Side-chain swaps in a minibinder against an LRRNT domain-containing protein

The target is an LRRNT domain-containing protein from Clupeocephala: MYLLVLVHILQSTLLAVQSCPSLCACTYGLVQCSDPGISAVPINVPADTVKLRLEKTLISRVPRAAFYNLSELRFLWLTYNSVTSIHPSSFVNLKALRELRLDGNLLTSFPWEGLRDMPRLQTLGLHNNRLSSLPAHAALFLPNITYLDLSSNRCVQIPQNHGA

The starting binder is: DEEVVVEEVRVKGDEPNVKVKPPKGVKVIIIRQERKGEKFLTILAINKKGKQKSVKVDLDEVAKNEKGKIAEKPIKL

A model of the two together, with the target as the first chain:
Amino acid sequence: MYLLVLVHILQSTLLAVQSCPSLCACTYGLVQCSDPGISAVPINVPADTVKLRLEKTLISRVPRAAFYNLSELRFLWLTYNSVTSIHPSSFVNLKALRELRLDGNLLTSFPWEGLRDMPRLQTLGLHNNRLSSLPAHAALFLPNITYLDLSSNRCVQIPQNHGA
Amino acid sequence: DEEVVVEEVRVKGDEPNVKVKPPKGVKVIIIRQERKGEKFLTILAINKKGKQKSVKVDLDEVAKNEKGKIAEKPIKL
Repeated sequence: MYLLVLVHILQSTLLAVQSCPSLCACTYGLVQCSDPGISAVPINVPADTVKLRLEKTLISRVPRAAFYNLSELRFLWLTYNSVTSIHPSSFVNLKALRELRLDGNLLTSFPWEGLRDMPRLQTLGLHNNRLSSLPAHAALFLPNITYLDLSSNRCVQIPQNHGA
Repeated sequence: DEEVVVEEVRVKGDEPNVKVKPPKGVKVIIIRQERKGEKFLTILAINKKGKQKSVKVDLDEVAKNEKGKIAEKPIKL
């Protein structure tokens, strides 16, 4: 998986350099932003970005349609920020997304219904947050993914739903 | 009756790897959990009717086995 991402990154370099968000580094379809001067999800990420890493910033909210222009994005890491809220429509148009990581944030809930907007999502990382439950309705959205990391949360219980 | 056999569980670095061949129409979700120092996977199977069942795999036990096996943990839906 990562080797294929590296090949695609090479093709994106020319475009990414011309439109790189402030305080970010852009190479080969990869945009990395790890500066505490960043307090909001950048709005000018190049549309052909394959991997976006927003790490160790002061981002606290993920607003509606925050990634709308990123229909080619395959990897989204919003790790080790201060995220406390994610709008249920934050992930609209993430048609190609395979991996979403929200490790190391301050989430007490996750908008499980938003998984419908990411039909190719396989991996959801929620390691090291403050989640205490997986609502019964979340099971309706889980079949779209294959791996869920809920480690280091507040004793999350997996609902026992027998279908009837 | 639909049955899911977990053929193998291995740990490679920080990511678990689970070998499973679910029957047609059954989805499997690997859920990594940790509770008071206990590291485990919940392997959740869901059929088309929404019926779901799971098994727990102790990751510390898997790490003790060089080949990382939990060969016979069937999930019967």

All structures and binding effects described here are computed rather than measured.

The first candidate carries p.Ile29Trp, in the binder's third strand, where isoleucine rests against target Leu142. This variant is predicted to be a stronger binder than the starting design. Tryptophan additionally reaches target Trp112, Leu115, Leu134, Ala138, Ala139 and Leu148, probably filling a hydrophobic hollow too large for isoleucine. Binder Val28 gains backbone hydrogen bonds to target Asn144 and Thr146, and binder Pro22 meets target Ile145. The swap is kept.

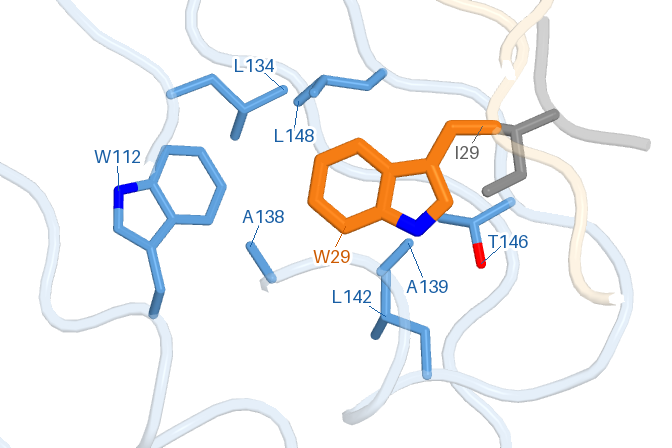
The p.Ile29Trp swap, old side chain gray and new orange, with target residues including Trp112, Leu134 and Leu148 in blue. The close-ups each come from a single predicted structure, whose polar contacts are dashed; the discussion ignores those that don't recur across predictions.

In p.Arg32His/p.Gln33Val, the original arginine lies against target Tyr147 and Asp149 and pairs its backbone with Leu148, Leu150 and Ser151. The glutamine bonds to the target's Val156 backbone and touches Ile158. Bearing both swaps, the binder is expected to bind far less strongly than the best design so far. Histidine preserves the pairing, but valine only grazes target Ser151. Losing glutamine's contacts may be responsible, though neither swap is tested alone.

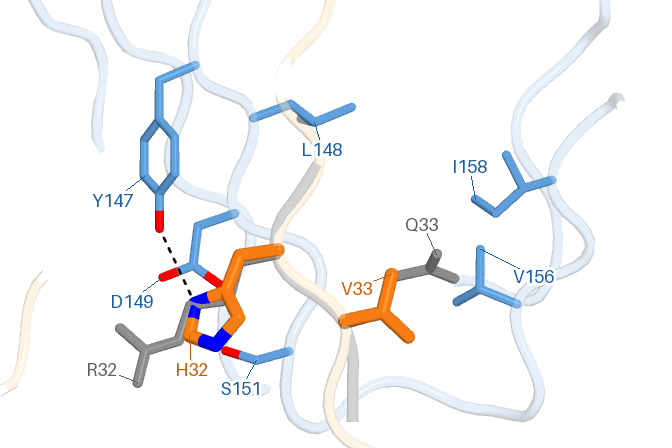
The p.Arg32His/p.Gln33Val swaps beside target Tyr147, Asp149, Val156 and Ile158.

The swap p.Gln52Lys replaces a fifth-strand residue that brushes target His137, Pro159 and Asn161. Its modelled influence on binding is about neutral, and it is not kept. Lysine contacts target Gln160 and makes backbone hydrogen bonds with Asn161, which apparently add little.

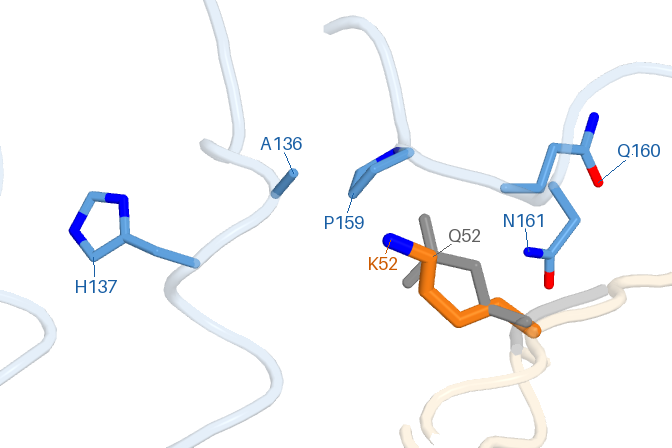
The p.Gln52Lys swap near target Pro159, Gln160 and Asn161.

With p.Arg32Glu, an acid replaces the arginine lying over target Tyr147 and Asp149. The variant is a weaker predicted binder than the best design so far. It sits differently, with glutamate bonding to the target backbone at Ser152, Asn153 and Val156. Losing arginine's packing may unsettle the strand, perhaps aided by repulsion from target Asp149.

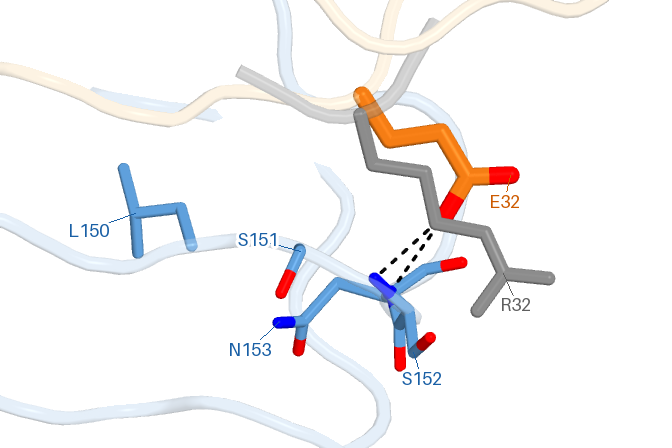
The p.Arg32Glu swap near target Ser152 and Asn153, with the old binder laid onto the new pose.

The candidate p.Arg35Glu/p.Val57Ile changes an arginine that touches target Cys155 and bonds to the Val156 backbone, plus a valine without lasting target contact. So altered, the binder is predicted to bind with roughly unchanged strength, and neither swap is retained. Glutamate only skims those target residues, and isoleucine stays off the interface. Binder Glu34 loses its bond to target Ser152, while binder Leu44 gains contact with target Ile158, possibly compensating.

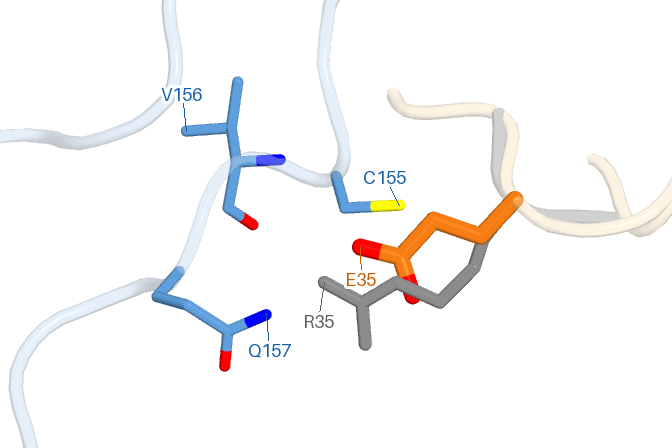
The p.Arg35Glu swap beside target Cys155, Val156 and Gln157.

The swap p.Ile30Gln alters a residue that leans on target Tyr147 and pairs its backbone with Thr146 and Leu148. It strongly disfavors binding in the model. Glutamine keeps only the bond to target Leu148, and the contacts gained earlier by binder Pro22 and Val28 disappear. Isoleucine, hydrophobic and well suited to strands, probably holds this stretch against the target.

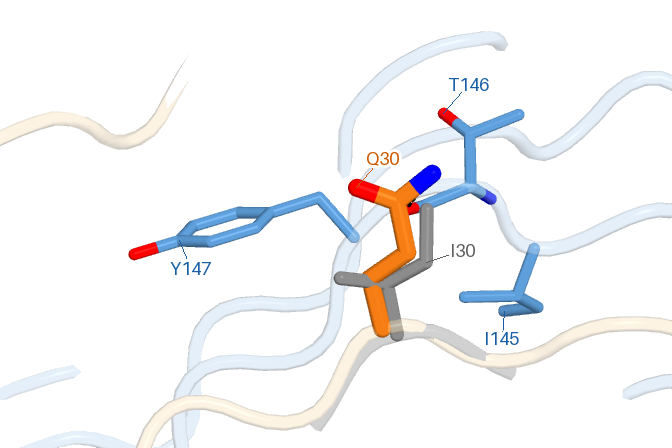
The p.Ile30Gln swap beside target Ile145, Thr146 and Tyr147.

In p.Arg32Asp, a short acid replaces the arginine that contacts target Tyr147 and Asp149. This variant is computed to be a far weaker binder than the best design so far. The binder shifts, and aspartate exchanges the original backbone pairing for contacts with target Ser151, Ser152 and Asn153. The explanation offered for glutamate may apply, compounded by aspartate's poor fit in strands.

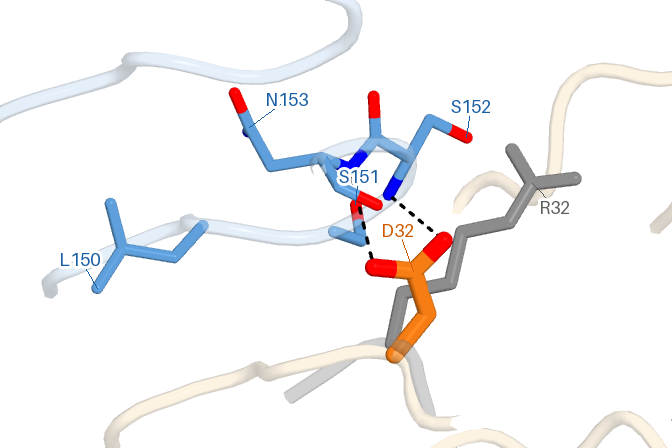
The p.Arg32Asp swap near target Ser151, Ser152 and Asn153, with the old binder superposed on the new pose.

The pair p.Lys27Leu/p.Glu34Phe replaces a lysine bonded to the target backbone at Leu140 and Leu142, and a glutamate that touches target Ser151 and bonds to Ser152. With these swaps, the binder is expected to bind much less strongly. Leucine lies against target Leu140, Leu142 and Pro143, phenylalanine meets target Ser151, and binder Arg32 gains a salt bridge to target Asp149. These contacts do not readily explain so large a decline.

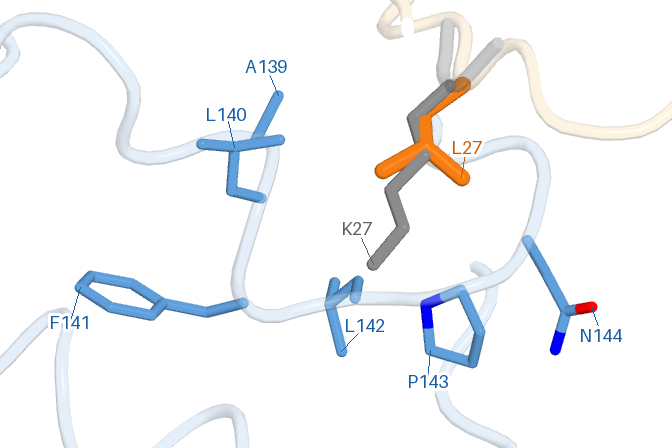
The p.Lys27Leu swap beside target Leu140, Leu142 and Pro143.

The candidate p.Trp29Ile/p.Arg32Asp removes tryptophan from the target's hydrophobic hollow and arginine from target Tyr147 and Asp149. Together the swaps are predicted to disfavor binding heavily. In an altered pose, isoleucine touches only target Leu148, and aspartate again bonds to target Ser152 and Asn153. This fits the earlier results at each position.

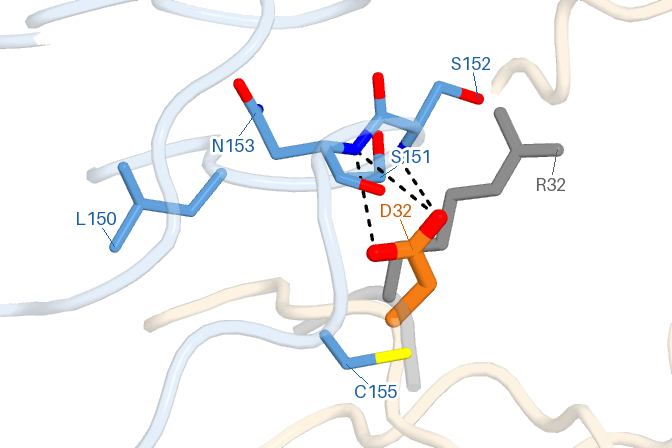
The p.Arg32Asp swap near target Ser152, Asn153 and Cys155, with the old binder laid onto the new pose.

In p.Ile30Asn/p.Ile31Tyr, the first isoleucine contacts target Tyr147, and the second nestles among target Leu148, Leu150 and Ile158. The variant is a far weaker predicted binder than the best design so far. It cannot be placed reliably, so its contacts are unknown. A polar residue beside a bulky ring may disrupt the strand's fit.

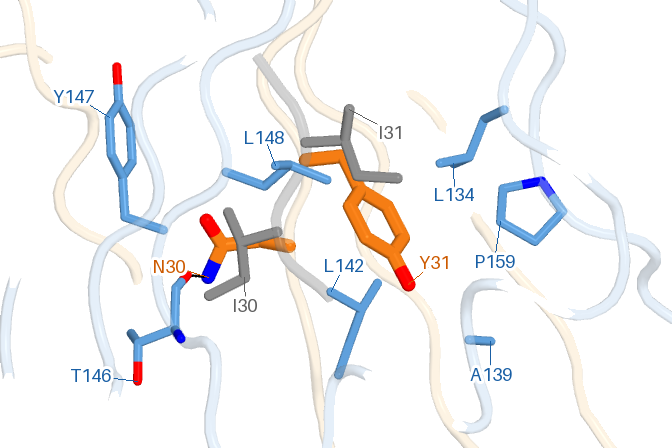
The p.Ile30Asn/p.Ile31Tyr swaps with target Thr146, Tyr147 and Leu148.

The pair p.Lys27Ala/p.Glu34Lys changes the lysine bonded to target Leu140 and Leu142 and the glutamate bonded to target Ser152. Carrying both, the binder is modelled to bind more strongly, and both are kept. Alanine tucks against target Ala139 and Pro143, while the new lysine touches target Ser151. The old hydrogen bonds are gone, as is binder Trp29's contact with target Leu142. A small residue may fit better at position 27, or lysine may suit position 34, but the effects cannot be separated.

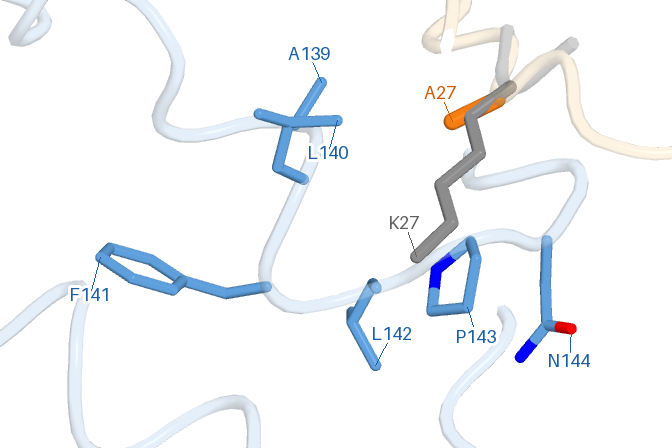
The p.Lys27Ala swap beside target Ala139, Leu142 and Pro143.

On this new background, p.Arg32Tyr substitutes a ring for the arginine resting on target Tyr147 and Asp149. The swap is predicted to disfavor binding. Tyrosine keeps the backbone pairing and touches target Asp149 and Ser151, but not Tyr147, and binder Arg35 loses its bond to target Val156. Arginine's side chain thus seems to contribute beyond preserving the pairing.

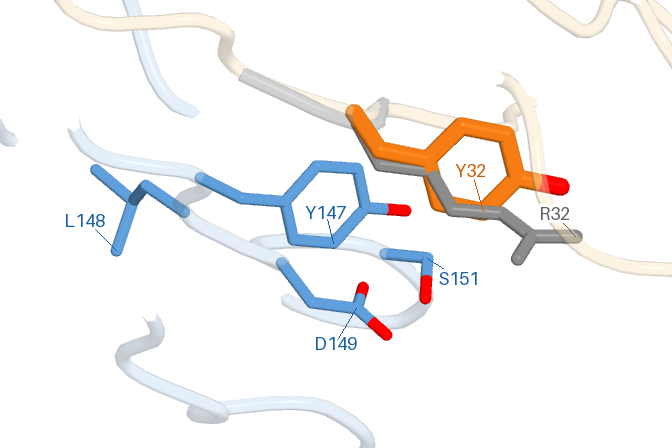
The p.Arg32Tyr swap beside target Tyr147, Asp149 and Ser151.

The candidate p.Ile46Phe/p.Lys48Val changes a fourth-strand isoleucine touching target His137, Ala139 and Leu140, and a loop lysine with no persistent target contact. It is expected to be a much weaker binder than the best design so far. Phenylalanine keeps the same partners and valine just reaches target Leu140, so the contacts leave the loss unexplained.

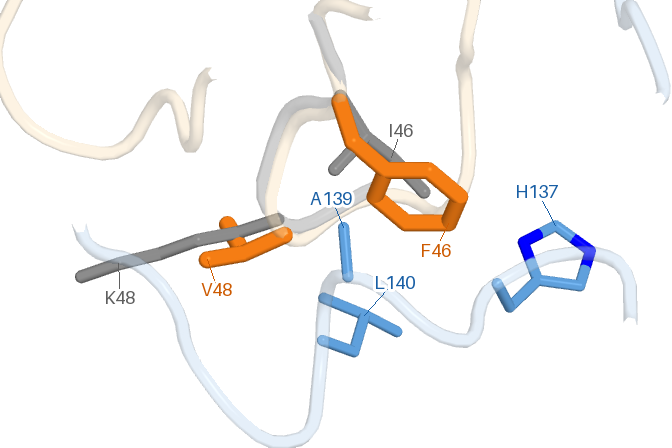
The p.Ile46Phe/p.Lys48Val swaps near target His137, Ala139 and Leu140.

In p.Ile31Val/p.Arg32Pro, the swaps fall on the isoleucine among target Leu148, Leu150 and Ile158 and the arginine paired with the target backbone. With both, the binder is predicted to bind far less strongly. No dependable arrangement of the complex emerges. Proline lacks a backbone amide hydrogen and probably interrupts the pairing, though the smaller valine may also contribute.

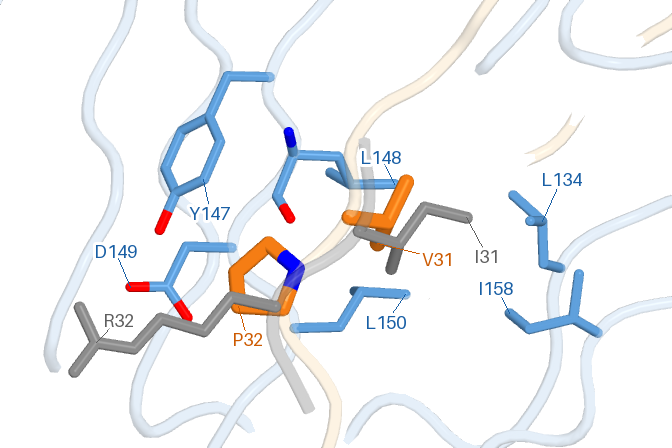
The p.Ile31Val/p.Arg32Pro variant laid onto the earlier design's pose, near target Tyr147, Leu148 and Leu150.

The pair p.Arg32Gln/p.Leu44Phe replaces the arginine over target Tyr147 and Asp149 and a fourth-strand leucine against target Ile158. It strongly disfavors computed binding. Phenylalanine still meets target Ile158, but the binder moves, with glutamine bonding to target Ser152 and Val156. An uncharged residue shifting much as the acids do suggests that repulsion is not the whole explanation, although phenylalanine may share responsibility.

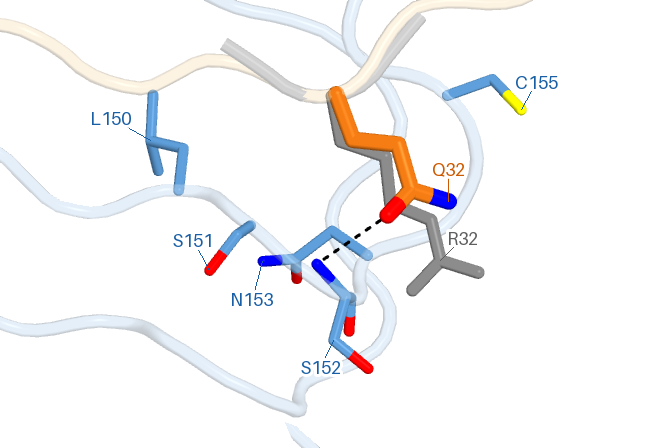
The p.Arg32Gln swap near target Ser151 and Ser152, with the old binder superposed on the new pose.

The best design overall carries p.Lys27Ala/p.Ile29Trp/p.Glu34Lys, has a confidently modelled interface, and is predicted to bind far more strongly than the start: DEEVVVEEVRVKGDEPNVKVKPPKGVAVWIIRQKRKGEKFLTILAINKKGKQKSVKVDLDEVAKNEKGKIAEKPIKL

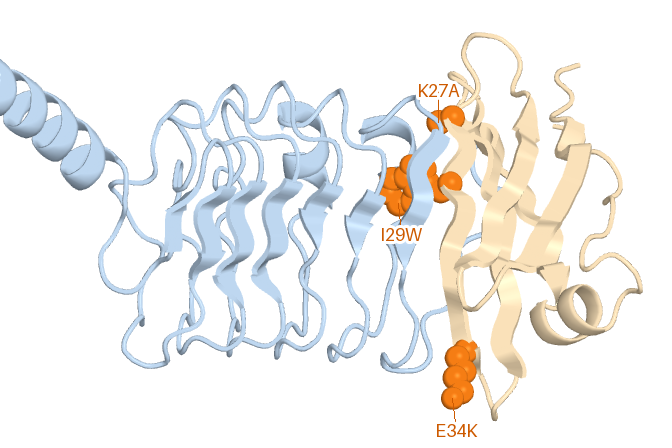
The final complex, target pale blue and binder pale orange, with side chains that differ from the start as orange spheres.

For this target, the predictions favor a binder strand whose backbone, at positions 28, 30 and 32, pairs with target Thr146, Leu148, Leu150 and Ser151. Along that strand, they favor tryptophan at 29 for the hydrophobic hollow, isoleucines at 30 and 31, and arginine at 32 over target Tyr147 and Asp149. Binder Gln33 probably helps through target Val156 and Ile158, and binder Ala27 and Lys34 are favored as a pair. Aliphatic Leu44 and Ile46 extend the interface from the binder's fourth strand, while its positions 35, 52 and 57 tolerate the swaps tried. The predictions argue against polar residues at 30 and against replacing Arg32. On the evidence of paired swaps only, they also discourage aromatic rings at binder positions 31, 34, 44 and 46.